The binder covered a patch of a bacterial FHA domain-containing protein where short strands, bearing several hydrophobic side chains, met a cluster of largely polar and charged loops. The binder was a nanobody (VHH), numbered here sequentially along its chain rather than by an antibody scheme.

Target sequence: MTNKTLIDEPLKVGEVAAIPGEIDARLQIVAGPDTGKILYLEDPITVLGREDDCHMVLDDPRVSNRHAIVYFAGGEFRARDLNSTNGSLINGSALTECAISDGDDIRVGKTVVRLVVDFRED

Starting nanobody: QVQLQESGGGLVQPGGSLRLSCAASGSIFGIFPTGWYRQVPGKERELVATISDDGNTKFADSARGRFTISRGNAKNTVYLQMNNLKPEDTAVYYCWSLIRGGEISSTWGQGTQVTVSS

The predicted pose of the binder on its target:
């Protein structure tokens, strides 16, 4: 099993889609200056960064203005580093672009962001 | 409605130079990140160069040392300067970007032809 896509690719434009209504997903900050912050994922593309127009705004000086994204495509959540100055990690390994799942941790700077995915009940 | 427009392609002799532009249209706030890709018919689209919001650049091995990527004074334009062009650089060049025009979207341009031939 490989964790790497073939080459640095743009987002899979034809596959970015709305998160299915039966899925309740959020990003939860579990370490760093913004610990405890929660963002519910409602948009197909969610931007993490220091800039105030990001979806998840981070008060961490090691984080780039627009550092990484979390998005939904091809039936799965995915994370991508936006060629940030300090890079990103996924569960301790270098992040370029990969599928992510419930409980995965994305590190940007000193901030650790956890994806939490639940199924909605009626 | 936000679109990317490439320009600056054309016919050039080997060893020549071209400057490609990628500009966003419509009411938007900046382009980030932006990448240039190219495609030869029958082959996969391949990365040429990217520039991040922080100004970090990345180049394919085939472009390193010959091409540069930069942002214009306006936040909505990115340039690819291509020097010492070779016949194997012949391709359709596309730009790709995340564009903020309201919500953030992933957008490709329509492409500009670069032909390097005697």

All structures and outcomes below were computed, with each predicted complex judged at its interface, and none was measured.

In the starting model, CDR2 hydrogen-bonded to target Ser64, Asn83 and Thr85 and formed salt bridges with target Arg66 and Asp8. CDR1 rested on target Arg66 and Leu82, CDR3 reached target Val47, Asp53 and Leu82, and the framework lay against target Pro10 and Val13. Each variant was built on the running best, initially this design, and compared with it. All edits were to the binder.

Variant 1 combined p.Asp54Lys, p.Asn56Asp and p.Lys58Tyr in CDR2 and was predicted to impair binding severely. Binder Asp54 had hydrogen-bonded to target Ser64 and Thr85, Asn56 to target Asn83 and Thr85, and Lys58 had paired with target Asp8. The variant could not be placed reliably, perhaps because the charge changed at all three polar positions.

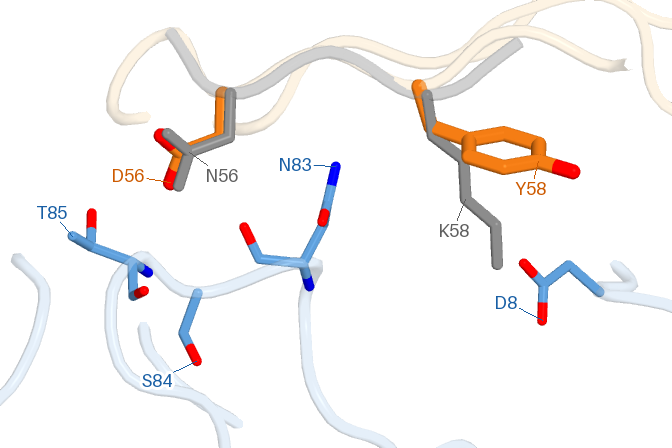
Edits p.Lys58Tyr and p.Asn56Asp laid onto the earlier pose near target Asp8, Asn83 and Thr85, with old side chains gray, new ones orange and target residues blue. These views use one predicted model apiece and draw its polar contacts as dashes; the text goes by what most predictions agree on, which may be fewer bonds.

Variant 2, with p.Pro33Ser, p.Asp54Val and p.Ile104Pro, was also predicted to impair binding greatly. Binder Pro33 in CDR1 had sat on target Leu82, and Ile104 in CDR3 on target Val47. No dependable complex emerged. Valine cannot make the side-chain hydrogen bonds of Asp54, and the other edits probably weakened hydrophobic contact.

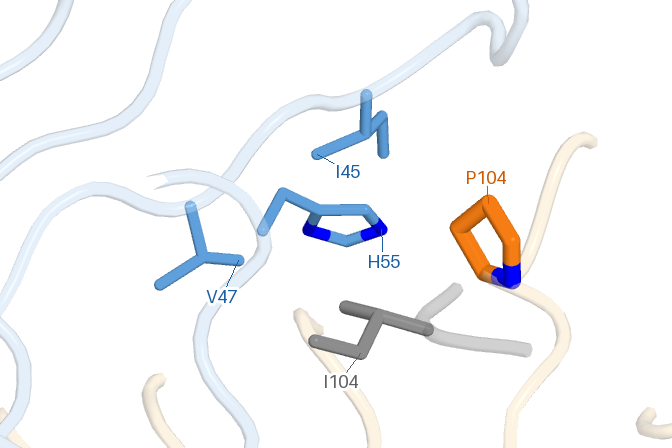
Edit p.Ile104Pro beside target Ile45, Val47 and His55.

Variant 3 carried p.Pro33Met, p.Asp54Gly and p.Ser106Gly, and predicted binding was heavily impaired. Its placement was uncertain. Binder Ser106 in CDR3 had only grazed target Val13 and Ile45, so the more obvious loss was the carboxylate at 54, though two glycines may also have loosened the loops.

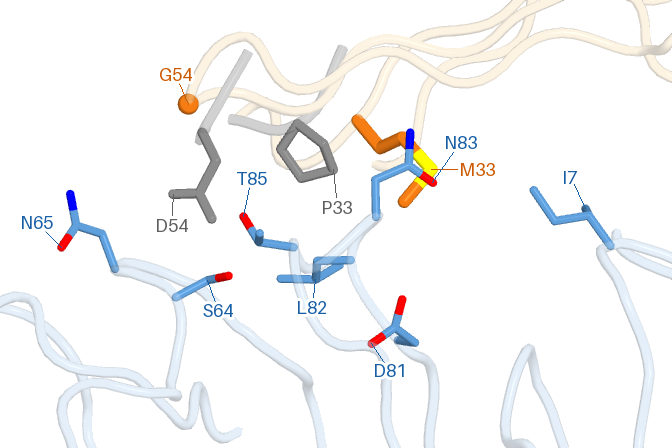
Edits p.Pro33Met and p.Asp54Gly near target Ser64, Leu82 and Thr85.

For variant 4, p.Phe32Lys, p.Ser52Trp, p.Thr57Lys and p.Lys58Tyr were together predicted to impair binding sharply. Binder Ser52 had hydrogen-bonded to the backbone of target Asn83, a close approach that might not accommodate tryptophan. Lysine at 32 would have brought a like charge toward target Arg66, where phenylalanine had packed. Without a trustworthy model, these remained inferences.

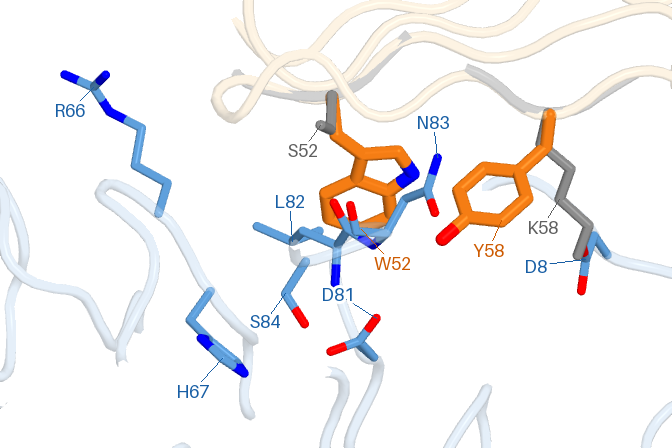
Edits p.Ser52Trp and p.Lys58Tyr laid onto the earlier pose near target Asp8, Leu82 and Asn83.

Variant 5 introduced p.Phe32Leu, p.Pro33Met and p.Asp54Arg and was predicted to impair binding. It altered the CDR1 residues lying on target Arg66 and Leu82 and reversed the charge facing target Ser64 and Thr85. Its position on the target was again unresolved, and the starting design remained the running best.

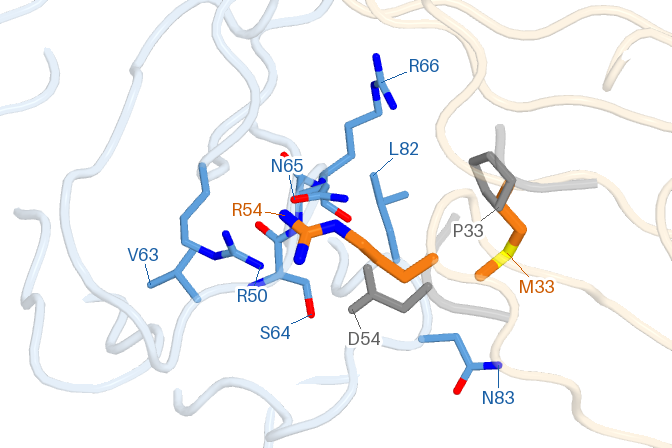
Edits p.Asp54Arg and p.Pro33Met laid onto the earlier pose near target Ser64, Arg66 and Leu82.

Variant 6 brought together p.Ile31Phe, p.Ser52Asn, p.Asp54Glu and p.Ile104Val and was predicted to improve binding. Binder Asn52 kept the bond to the target Asn83 backbone and added one to the target Leu82 backbone. Glu54, longer than aspartate but still acidic, traded the bond to target Ser64 for bonds to the side chain and backbone of target Asn65, while holding target Thr85. Val104 lay against target Ile45 as well as Val47, and residue 31 made no lasting contact in either form.

These gains apparently outweighed the loss of binder Asp53's packing on target Arg66 and of binder Arg100's salt bridge to target Asp53. All four edits were carried forward.

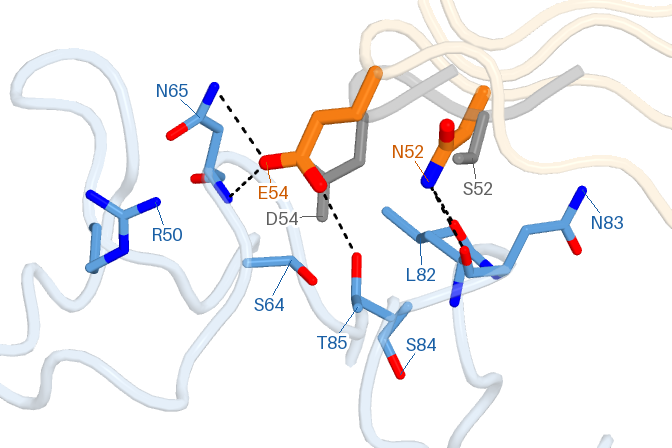
Edits p.Asp54Glu and p.Ser52Asn with target Asn65, Leu82, Asn83 and Thr85.

Variant 7, comprising p.Lys58Thr, p.Leu98Ile, p.Ser105Leu and p.Ser106Leu, was predicted to impair binding markedly. Of the replaced residues, only binder Leu98 in CDR3 had been closely engaged, against target Ile69 and Leu82. Isoleucine branches nearer the backbone and may have fitted poorly, or the new leucines may have crowded the surface. No reliable structure was available to distinguish these possibilities.

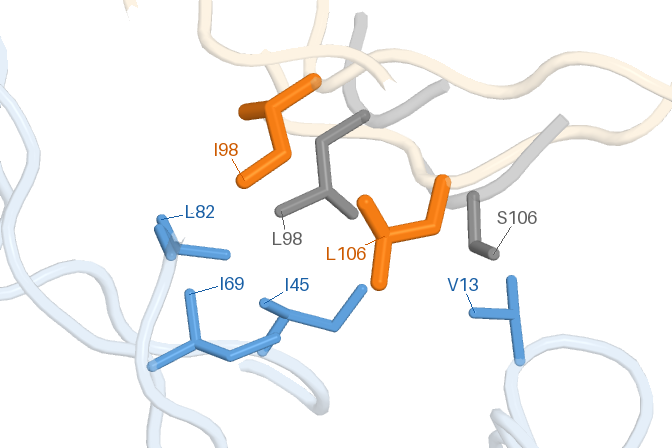
Edits p.Ser106Leu and p.Leu98Ile near target Val13, Ile45, Ile69 and Leu82.

In variant 8, p.Pro33Leu, p.Arg100Leu and p.Glu103Leu were predicted to improve binding. Where binder Pro33 had touched only target Leu82, leucine also reached target Arg80 and Asn83. In CDR3, Leu100 packed against target Asp53 in place of arginine's hydrogen bond to its backbone, and Leu103 removed a negative charge from beside target Asp43. Binder Leu98 also gained contact with target Ile45. Broader packing and less repulsion probably both helped, and this became the running best.

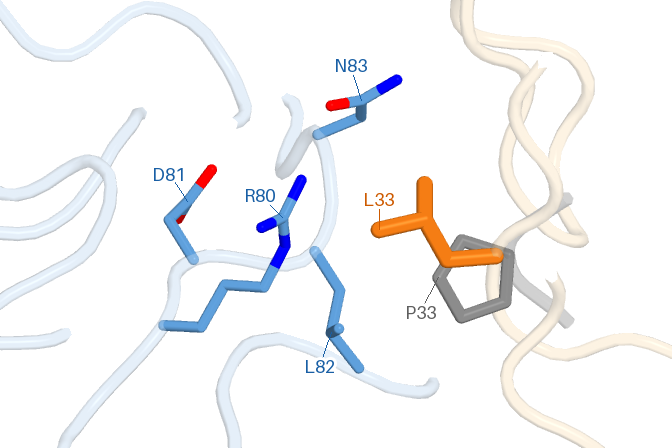
Edit p.Pro33Leu with target Arg80, Leu82 and Asn83.

Variant 9 made p.Ile51Val, p.Leu103Gln and p.Ser105Asn, which left predicted binding essentially unchanged. All three positions stayed peripheral, with binder residue 51 brushing target Asn83, 105 brushing target Ile45, and 103 moving from target Asp43 to Pro44. A new hydrogen bond from binder Tyr37 to target Arg80 brought no net benefit, and the edits were not kept.

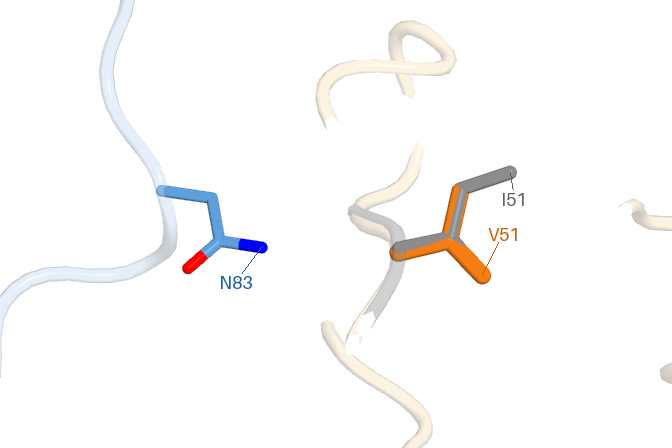
Edit p.Ile51Val beside target Asn83.

With p.Thr50Gln, p.Asn52Leu and p.Ser106Val, variant 10 was predicted to impair binding severely. Binder Thr50 had hydrogen-bonded to target Asn83, and Asn52 to the backbone of target Leu82 and Asn83. Leucine is similar in size to asparagine but lacks its amide, which may be one reason the complex could not be modelled convincingly.

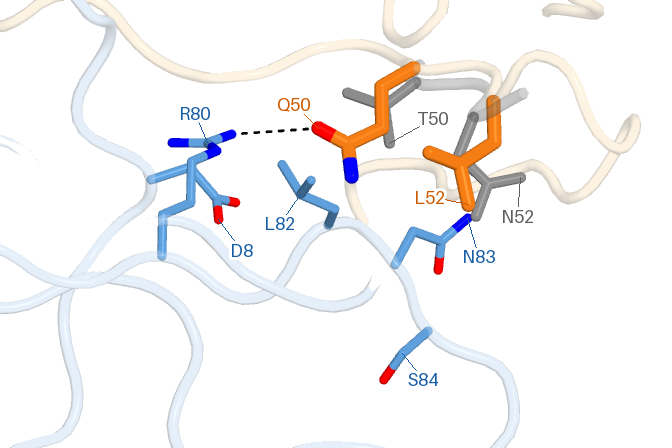
Edits p.Asn52Leu and p.Thr50Gln near target Leu82, Asn83 and Ser84.

Variant 11 combined p.Leu33Met, p.Asn52Ser, p.Glu54Gly and p.Ser106Gly, with a large predicted impairment of binding. Its placement was unreliable. Serine at 52 had been workable at the start, but here it came with removal of the binder side chain that bonded to target Asn65 and replacement of the leucine spanning target Arg80, Leu82 and Asn83.

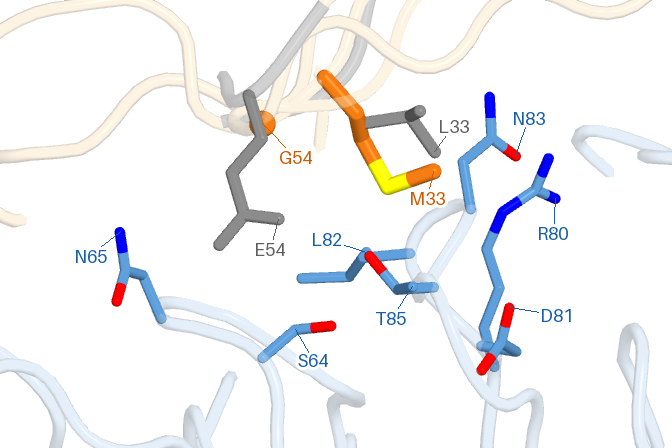
Edits p.Leu33Met and p.Glu54Gly laid onto the earlier pose near target Asn65, Arg80 and Leu82.

Variant 12, bearing p.Leu33His, p.Asn52Phe and p.Asp53Ser, was predicted to impair binding greatly. The edits put rings at two positions close to target Leu82 and Asn83 and removed the charge that paired binder Asp53 with target Arg66. Either crowding or the missing salt bridge could explain why no credible arrangement was found.

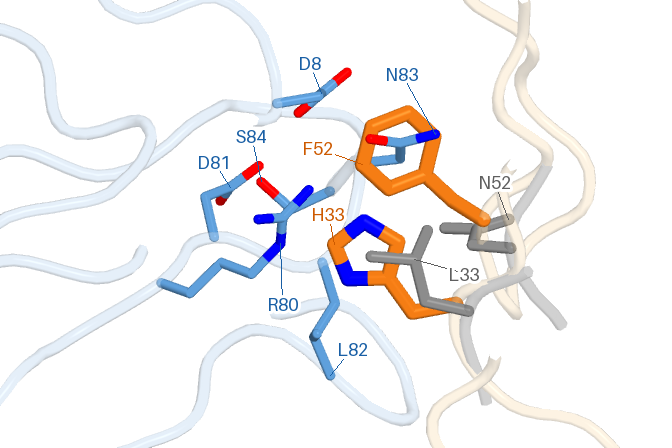
Edits p.Leu33His and p.Asn52Phe laid onto the earlier pose near target Arg80, Leu82 and Asn83.

Variant 13 placed p.Ile51Tyr, p.Asn52Met and p.Asp53Trp side by side in CDR2, and predicted binding was strongly impaired. Large, mostly nonpolar groups replaced the binder amide that bonded to the target backbone and the acid that met target Arg66. The complex was poorly defined, consistent with this stretch needing compact polar side chains at 52 and 53.

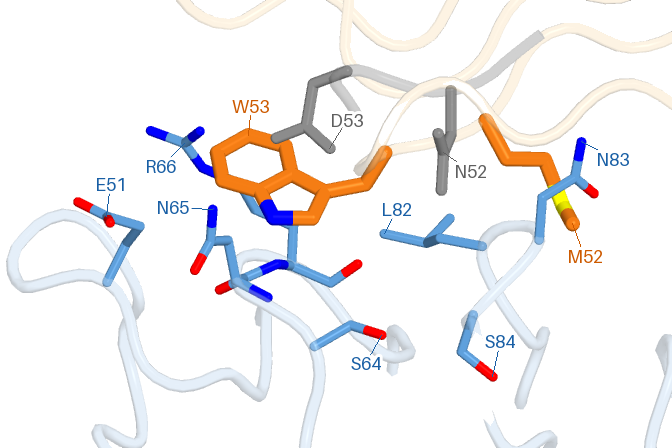
Edits p.Asn52Met and p.Asp53Trp laid onto the earlier pose near target Arg66, Leu82 and Asn83.

Variant 14 carried p.Asn56Pro, p.Leu100His and p.Leu103Tyr and was predicted to impair binding. Binder Asn56 had bonded to target Asn83 and Thr85, using both its side chain and its backbone. Proline, with neither a polar side chain nor a backbone NH, merely skimmed target Asn83. His100 hardly met target Asp53, Tyr103 found no stable partner, and binder Leu33 lost target Arg80. The missing hydrogen bonds were the likeliest cost.

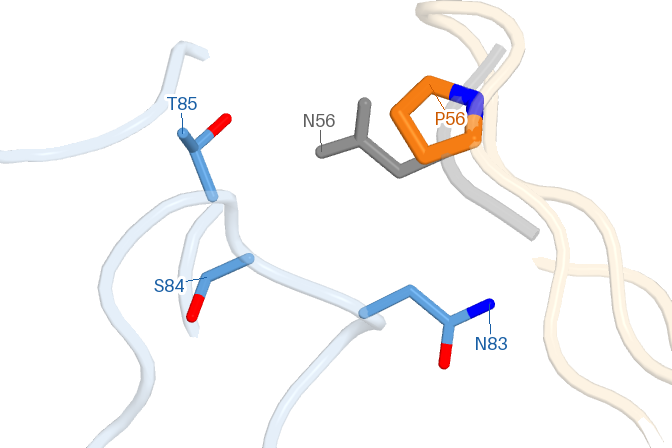
Edit p.Asn56Pro with target Asn83, Ser84 and Thr85.

In variant 15, p.Phe29Lys, p.Phe32Ile and p.Ser106Ala were predicted to improve binding. Binder Ala106 settled on target Val13, which serine had only grazed, and framework Trp108 gained target Leu11. Ile32 kept target Arg66 but gave up target Val47, while residue 29 stayed clear of the interface. Packing was also lost between binder Glu54, Asn56 and Leu100 and target Asn65, Asn83 and Asp53, respectively. A closer hydrophobic fit near target Val13 may have helped, but the contacts did not fully explain the gain. This became the running best.

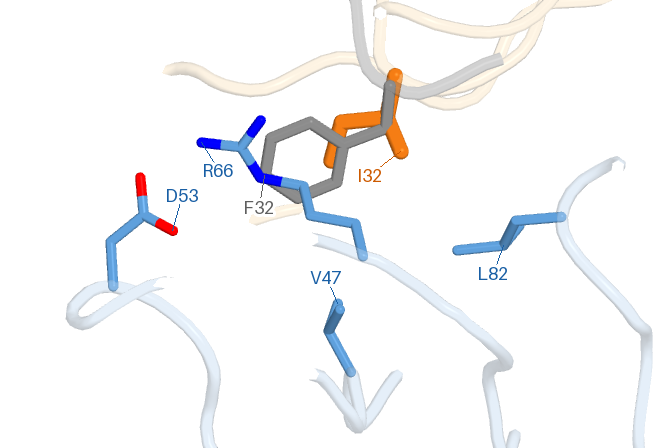
Edit p.Phe32Ile with target Val47, Arg66 and Leu82.

Variant 16, with p.Asp53Gln, p.Leu100Lys, p.Val104Leu and p.Thr107Ile, was predicted to impair binding. Binder Gln53 reduced the salt bridge with target Arg66 to a hydrogen bond, Leu104 held target Ile45 but not Val47, and Ile107 lost a faint contact with target Val13. Binder Glu54 also let go of target Asn65, and Leu98 of target Ile45. New interactions, including a salt bridge from binder Lys100 to target Asp53, apparently did not compensate.

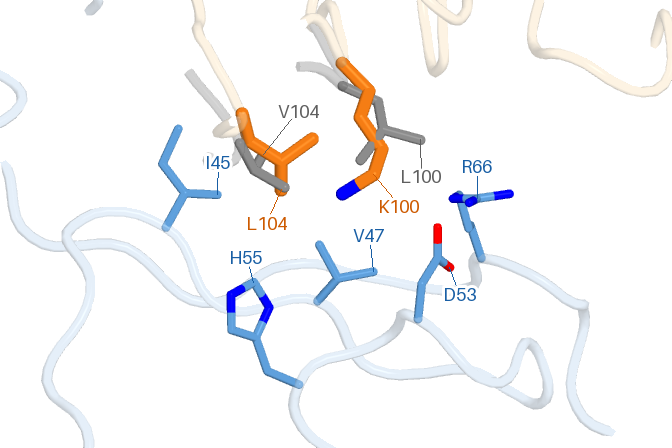
Edits p.Val104Leu and p.Leu100Lys with target Ile45, Val47 and Asp53.

Variant 17 introduced p.Ile32Leu, p.Asn52Ser, p.Lys58Asp and p.Leu103Val and was predicted to impair binding heavily. Binder Lys58 had by then been pairing with target Asp81 and lying against target Asn83. Aspartate did neither and may have been repelled. Ser52 lacked asparagine's bonds to the target backbone, whereas contacts at 32 and 103 were unchanged. The binder shifted, Thr50 and Leu33 lost their hold on target Asn83, and Glu54 swung from target Asn65 to Ser64 and Thr85.

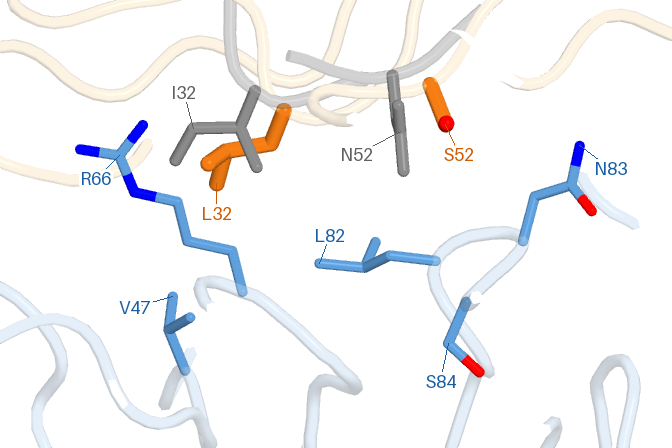
Edits p.Asn52Ser and p.Ile32Leu with target Arg66, Leu82 and Asn83.

For variant 18, p.Ile32Arg, p.Lys58Tyr and p.Ser105Phe were predicted to impair binding. Binder Arg32 left target Arg66, plausibly through charge repulsion. Tyr58 rested on target Thr96 instead of pairing with target Asp81, and Phe105 made no lasting contact. As the binder moved, its Phe31 reached target Arg66 and Leu82, but its Asp53 lost the salt bridge and its Leu98 lost target Ile45 and Ile69.

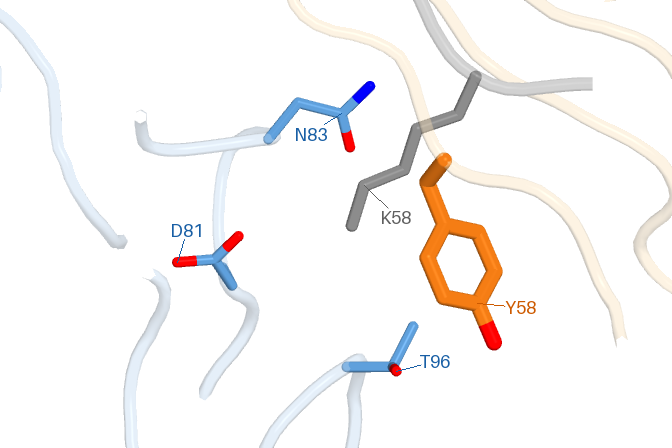
Edit p.Lys58Tyr with target Asp81, Asn83 and Thr96.

The best design overall was variant 15, which included the edits of variants 6 and 8. Its interface was modelled with confidence, and its predicted binding was much improved over the start.

Final nanobody: QVQLQESGGGLVQPGGSLRLSCAASGSIKGFILTGWYRQVPGKERELVATINDEGNTKFADSARGRFTISRGNAKNTVYLQMNNLKPEDTAVYYCWSLILGGLVSATWGQGTQVTVSS

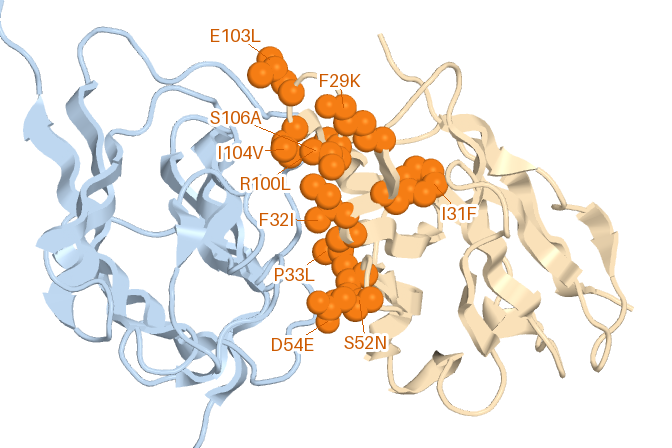
The whole final complex, with the target pale blue, the binder pale orange and side chains that differ from the start as orange spheres.

Because edits always came in groups, preferences at single positions remained inferences. The predictions favored a polar CDR2, with Thr50, Asn52 and Asn56 hydrogen-bonding around target Leu82 and Asn83, and Glu54 reaching target Asn65. They also favored complementary charges, with binder Asp53 at target Arg66 and binder Lys58 at target Asp81.

Elsewhere they favored mostly aliphatic side chains: binder Ile32 on target Arg66, Leu33 across target Arg80, Leu82 and Asn83, Leu98 among target Ile45, Ile69 and Leu82, and Val104 on target Ile45 and Val47. A small Ala106 sat on target Val13, while binder Tyr37, Trp96 and Trp108 covered the patch formed by target Leu11 and Val13.

The predictions disfavored variants with a large or nonpolar residue at binder position 52, proline at 56, a positive charge at 32, or loss of the acids at 53 and 54 or the lysine at 58. They also suggested keeping an acid at binder position 103 away from target Asp43.